Stepwise replacements in a minibinder for a Gordonia jinhuaensis protein

The target is a DUF732 domain-containing protein from Gordonia jinhuaensis.

Target sequence, possibly one domain of the protein: MDDFFVSALRTEHLTFGDEATMVAAGKAVCSGLSNGKSSDEVEEGMRQASGLDPEDASKVVKWSLTVYCTSEMPHYYGLG

Starting binder sequence: NKNKKGKSLSEEEKAGLMEFVKAAKKSPKLRRFLLEQLNKFLDVAENFDSDNEELQEKKKMFREAIKELQ

All structures and outcomes here come from model predictions, and none from experiment.

Step 1 makes the replacement G16A in the binder's first helix, with the starting design as the reference. Per the model, it probably leaves recognition of the target intact. G16 only grazes target P74, while the alanine methyl rests against target S71. Alanine generally suits a helix better than glycine does, but neither that nor the small new contact makes an appreciable difference. The reference stays.

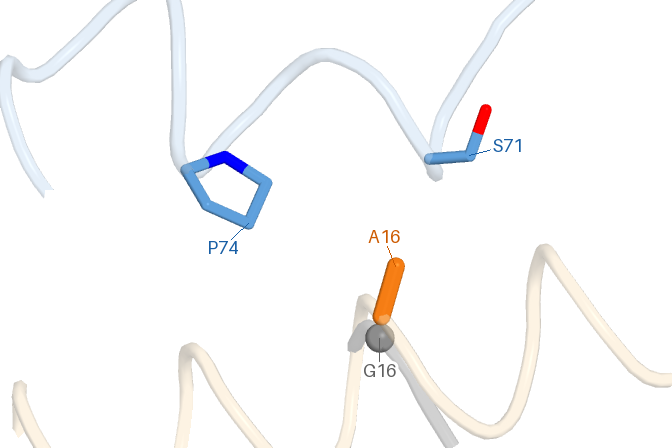
G16A beside target S71 and P74, with the old side chain in gray, the new one in orange and target residues in blue. Dashes in these pictures mark polar contacts in a single prediction; only those that persist from model to model count as bonds in the text.

Step 2 combines L34M, Q37K and A45D in the second helix. With these in place, the binder is predicted to fall far below the reference. Beforehand, L34 lies against target M73, Q37 against target K62 and T66, and A45 against target F4. Afterwards the model cannot place the binder reliably, so there are no new contacts to read. A lysine next to target K62 could be repelled, and an aspartate would be a poor partner for the F4 ring, but the loss cannot be assigned to any one replacement. The set is dropped.

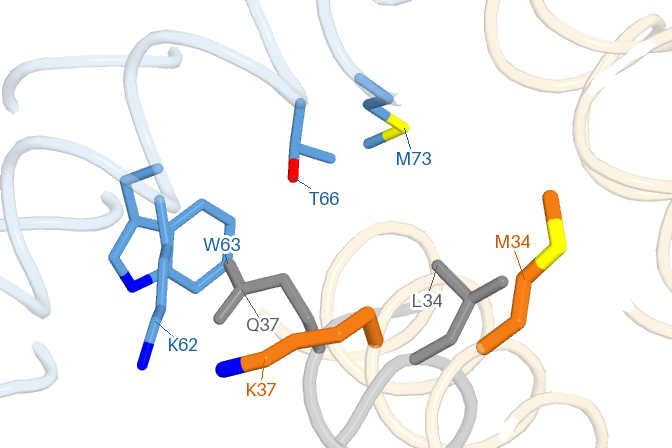
Q37K and L34M, shown with target K62, W63, T66 and M73.

Step 3 introduces L17S, K40A and V44W. Predicted affinity goes sharply down. L17 rests on target T70, whereas serine only skims T70 and S71. K40 forms a salt bridge with target E12 and lies along target W63; alanine loses the bridge and hardly reaches the ring. W44 keeps the valine's partners, target F4, A8, T11 and W63, and adds S7, but binder F41 loses its contact with W63. The bulky tryptophan may crowd this patch while the other replacements strip away useful contacts, though their shares are unresolved. None is kept.

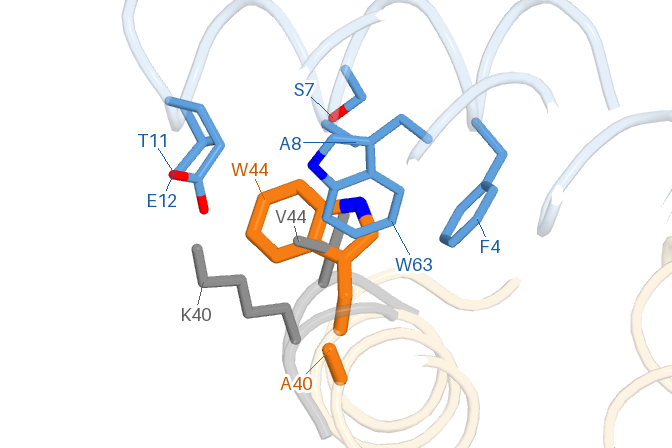
V44W and K40A among target F4, S7, A8, T11, E12 and W63.

Step 4 is L55D, in the third helix. Incorporating it is expected to reduce affinity. Leucine covers target M1 and F4, both nonpolar, while aspartate leaves F4 and only brushes M1. Nearby, binder K58 exchanges its hydrogen bond to target T70 for one to the V67 backbone, and binder E54 loses M1. The likely cost is that a short, charged side chain cannot shield this greasy surface as leucine does. L55 stays.

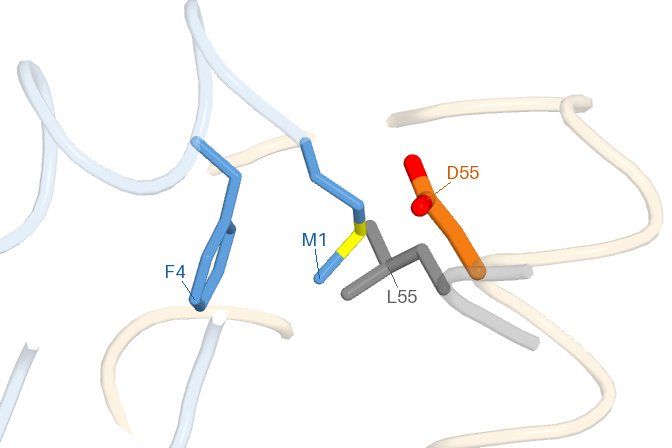
L55D next to target M1 and F4.

Step 5 shortens the neighboring acid with E54D. The model suggests that recognition of the target is essentially unchanged. Both glutamate and aspartate lie against target M1, so the charge and the contact survive the loss of a methylene group. Exact length seems to matter little here, and the reference keeps E54.

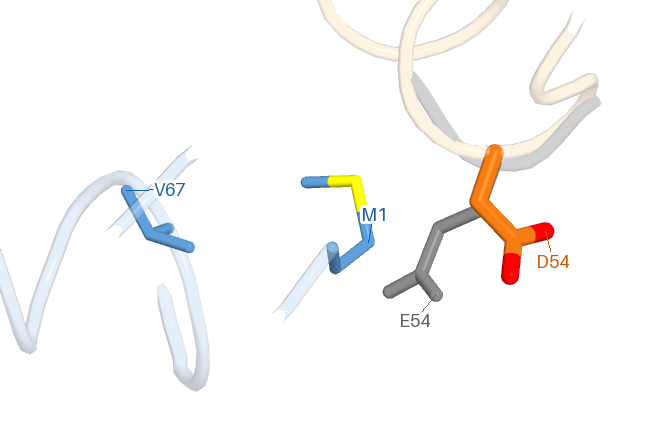
E54D with target M1 and V67.

Step 6 makes F20V in the first helix. With it in place, the binder far outperforms the reference in the prediction. Valine touches the same target residues as phenylalanine: M73, P74, Y77 and L79. The gains appear around it, where binder E13 hydrogen-bonds to the backbone of target T70, E19 meets target P74 and A23 meets target L79. A reasonable inference is that the large ring holds the helix away from the target, and that a compact nonpolar side chain lets it settle closer. The F20V design becomes the reference.

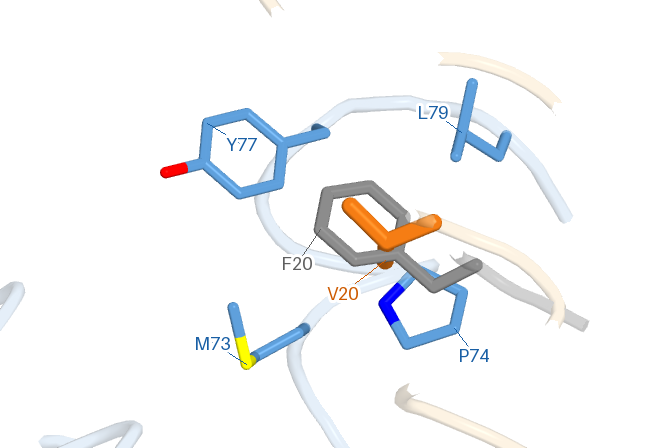
F20V against target M73, P74, Y77 and L79.

Step 7 is F48Y, in the loop after the second helix. Computed affinity goes down. F48 lies across target D3, F4 and S7. Tyrosine keeps F4 and S7 and adds a hydrogen bond to the F4 backbone, but gives up D3. Farther off, binder E13 loses target T70 and E19 loses target P74, although a few other contacts form with target S71, P74 and Y77. Accommodating the hydroxyl may disturb the seating of the first helix by more than the new bond repays. F48 is retained.

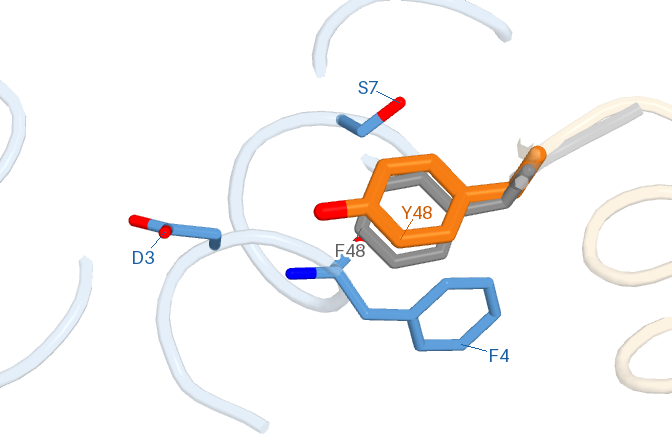
F48Y beside target D3, F4 and S7.

Step 8 brings together E13T, A45L and L55I. Incorporating them is predicted to reduce affinity greatly. T13 still touches target T70 but lacks the glutamate's hydrogen bond to its backbone. L45 contacts target F4 as alanine does, and I55 contacts target M1 and F4 as leucine does. These modest differences do not explain so large a drop. Extra bulk and altered branching around F4 are possible causes, but no replacement is isolated, and the reference stands.

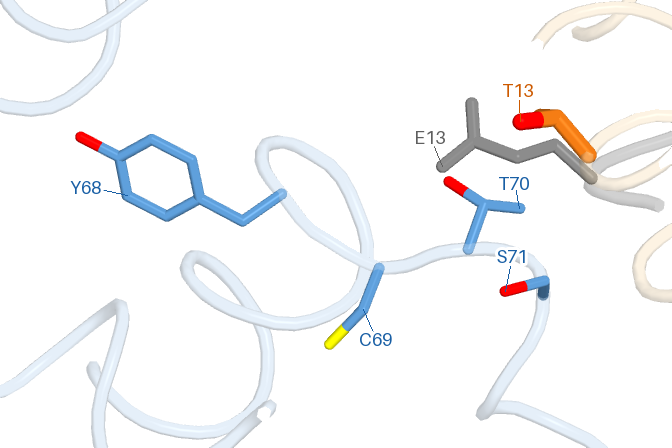
E13T near target Y68, C69, T70 and S71.

Step 9 applies E12L, E13A and L34Q to the binder. Per the model, the combination probably enhances recognition of the target. Position 12 only grazes target S71, as either glutamate or leucine. A13 stays against target T70 without the backbone hydrogen bond, so that bond appears dispensable. L34 has only a faint contact with target M73 in the reference, whereas Q34 lies against target Y77 and hydrogen-bonds to it, a natural pairing for an amide and a tyrosine. Binder K58 also gains a bond to the target V67 backbone while leaving M1, and Q37 loses one to target T66.

The new Y77 interaction is an attractive explanation, and removing acids from a binder facing a net negative target could also help, but the gain belongs to the set. All three replacements join F20V in the new reference.

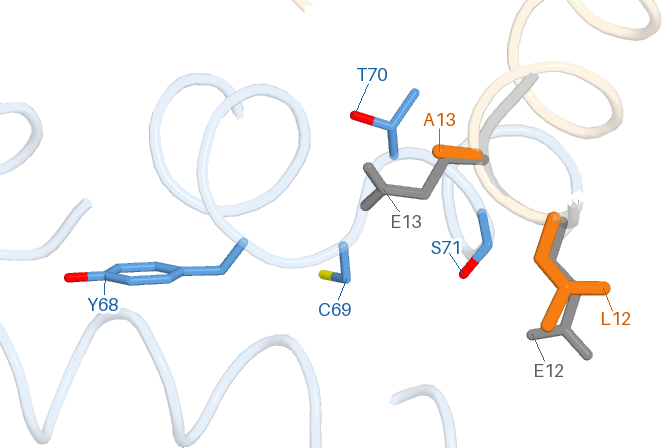
E13A and E12L near target Y68, C69, T70 and S71.

Step 10 is L55F. With it in place, the binder is predicted to underperform the reference. Phenylalanine touches target M1 and F4 just as leucine does, so the contacts alone give no reason. Taken with L55D, the result suggests that this position needs both nonpolar character and a suitable shape, and that a rigid ring fits less well than leucine. L55 stays.

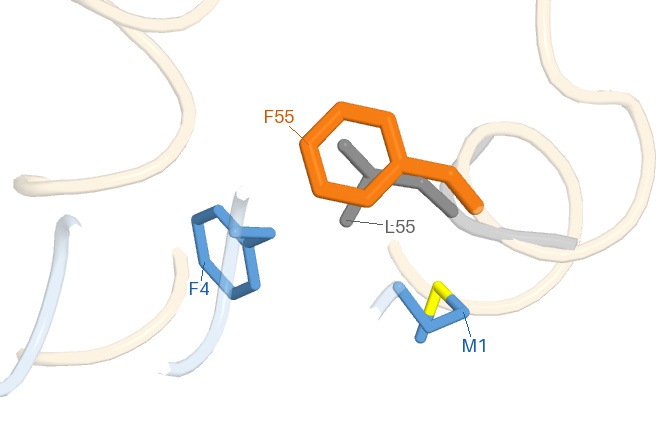
L55F next to target M1 and F4.

Step 11 repeats G16A on the current reference. Predicted affinity is flat. Glycine only skirts target T70, S71 and P74, while alanine makes firmer contact with S71 and P74. Binder K58 regains target M1 and loses its bond to the V67 backbone. As in step 1, there seems to be room for a methyl group but little reward for it. G16 remains.

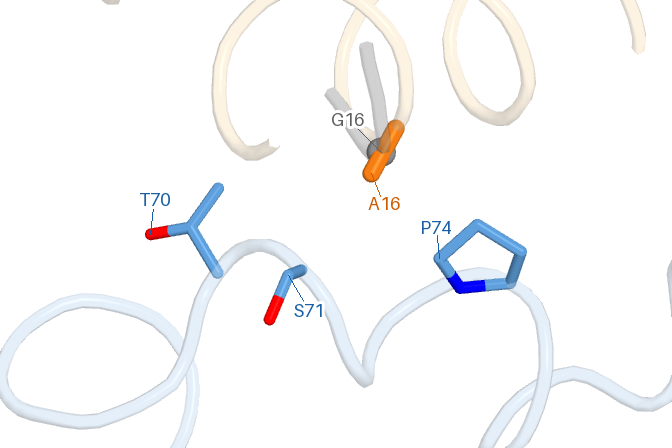
G16A with target T70, S71 and P74.

Step 12 makes N52L in the loop before the third helix. Incorporating it is not expected to alter affinity. Asparagine scarcely reaches target M1, and leucine lies against it. The nonpolar pairing is sensible, but a contact between a loop and the start of the target chain may be too peripheral to add much. It is not carried forward.

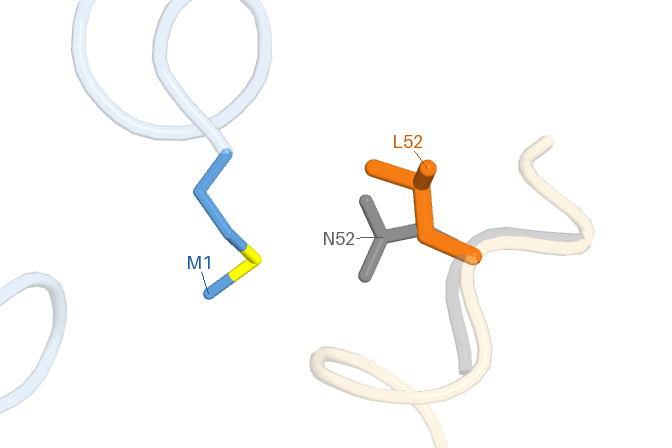
N52L beside target M1.

Step 13 is S10L, near the start of the first helix. According to the model, recognition of the target is probably unaffected. Neither serine nor leucine keeps any consistent contact with the target, so the added nonpolar surface has nothing there to bury itself against. The reference is unchanged.

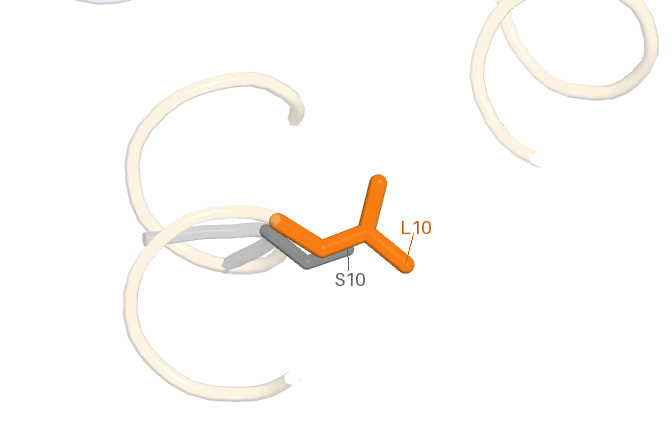
S10L, with no target residue near enough to be drawn.

Step 14 combines G16A, L17A and F62Y. With these in place, the binder falls far short of the reference in the prediction. A16 only brushes target S71, and A17 loses the light contacts that leucine makes with target T70 and M73. In the third helix, F62 rests on target T66, whereas tyrosine hydrogen-bonds to the T66 backbone and to T70. Meanwhile binder V20 loses target M73 and Y77, and E19 loses target P74, suggesting a less well seated first helix. G16A alone is neutral, which points toward the other replacements or their combination. The set is discarded.

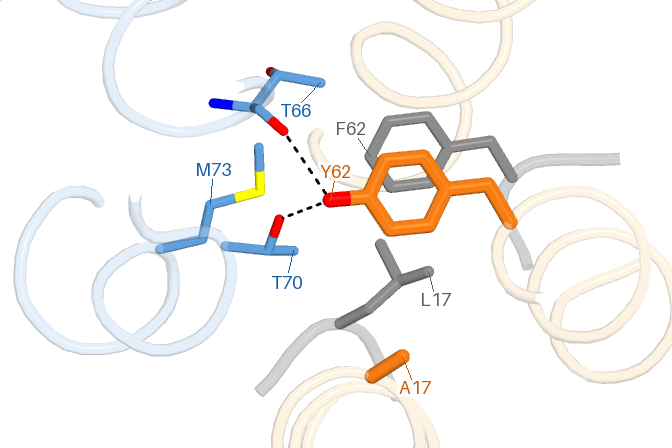
F62Y and L17A with target T66, T70 and M73.

Step 15 introduces A13S, V44I and L55M. Computed affinity stays about level. Position 13 goes from resting on target T70 to a backbone hydrogen bond with it. I44 keeps target F4, A8, T11 and W63, and M55 keeps target M1 and F4. Elsewhere, binder Q37 moves from target K62 toward W63 and T66, and V20 loses target L79. Slightly larger or more flexible nonpolar side chains appear tolerable at 44 and 55, though offsetting effects cannot be excluded. The reference stays.

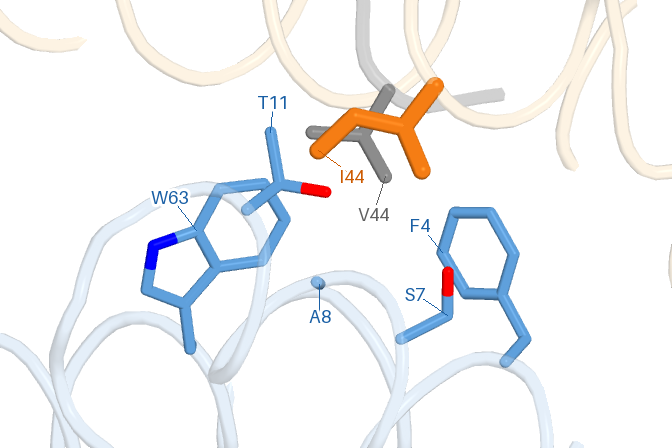
V44I among target F4, S7, A8, T11 and W63.

Step 16 is E19Q. Incorporating it leaves expected affinity much the same. Glutamine preserves the contact with target P74, and its amide, which can donate a hydrogen bond, makes one to the backbone of target L79. A bond at this edge of the site may merely replace one to water. E19 is kept.

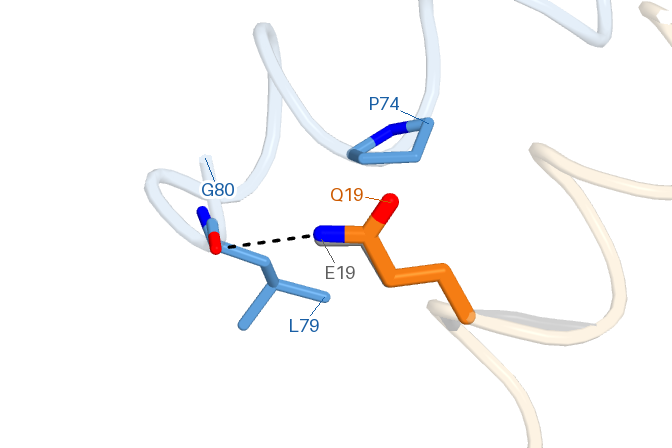
E19Q beside target P74, L79 and G80.

Step 17 makes F62Y by itself. Per the model, it probably preserves recognition of the target. Tyrosine keeps the contact with target T66, adds T70, and hydrogen-bonds to T70 and the T66 backbone. Binder K58, however, loses its bonds to the backbone of target T66 and V67, so the change looks like an even trade, and F62 stays.

With G16A and F62Y each neutral on this reference, L17A becomes the leading suspect in step 14, though it is never tested alone. L17 makes only light target contact here and may matter by supporting the first helix.

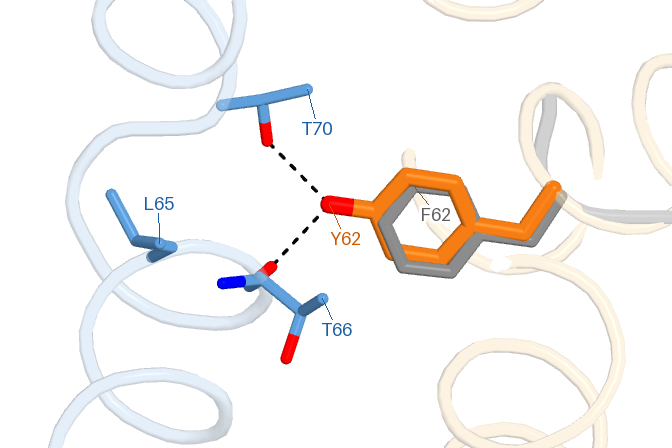
F62Y with target L65, T66 and T70.

Step 18 combines S8T, E19Q and K58A. With these in place, the binder is predicted to do far worse than the reference. Position 8 is away from the target before and after, and Q19 now loses target P74. K58 hydrogen-bonds to target T70 and the backbone of T66 and V67, where the end of a target helix can offer carbonyl oxygens to a positive amine; alanine keeps none of this. The binder shifts on the target, with A13 leaving T70 and V20 leaving M73 and Y77. Since E19Q alone is neutral and position 8 makes no contact, losing the lysine is the likeliest cause, though it is not isolated. The set is dropped.

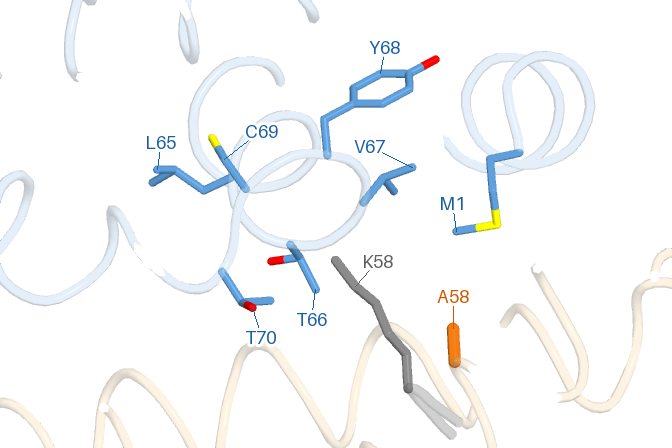
K58A with target M1 and the stretch from L65 to T70.

The best design overall is the reference from step 9, carrying E12L, E13A, F20V and L34Q. It is predicted to bind far better than the starting design, with a confidently modelled interface.

Final binder sequence: NKNKKGKSLSELAKAGLMEVVKAAKKSPKLRRFQLEQLNKFLDVAENFDSDNEELQEKKKMFREAIKELQ

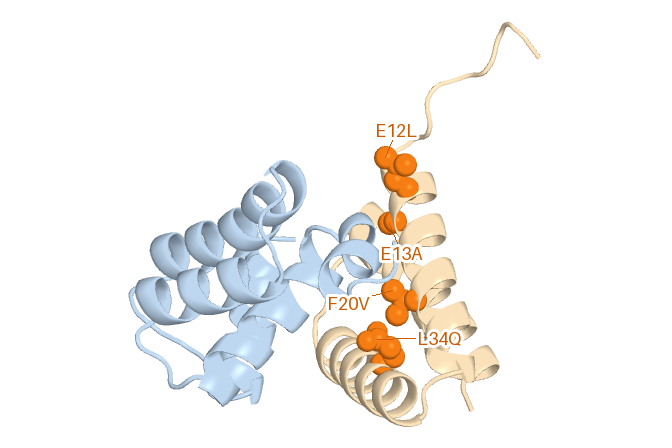
The whole final complex, with the target in pale blue, the binder in pale orange and side chains that differ from the start as orange spheres.

For this target, the predictions favor well-fitted nonpolar side chains over two patches. Against target M73, P74, Y77 and L79, they favor compact valine over phenylalanine at binder position 20, the clearest single gain. Around target M1, F4 and W63, the favored design uses aromatic F41, whose role is inferred from contacts alone, a modest aliphatic residue at 44, alanine at 45, phenylalanine at 48, and leucine or perhaps methionine at 55. Position 62 accepts phenylalanine or tyrosine against target T66.

Among polar contacts, the predictions favor keeping binder K58 at target T66, V67 and T70, keeping K40 paired with target E12, and placing Q34 at target Y77 along with binder L12 and A13. These preferences, like that for keeping L17, rest on combined replacements. The changes to avoid are aspartate or phenylalanine at 55 and tyrosine at 48, and, less certainly, tryptophan at 44, lysine at 37, charge or bulk at 45 and small residues at 17. Extra contacts from binder positions 16, 19 and 52 bring no clear predicted benefit.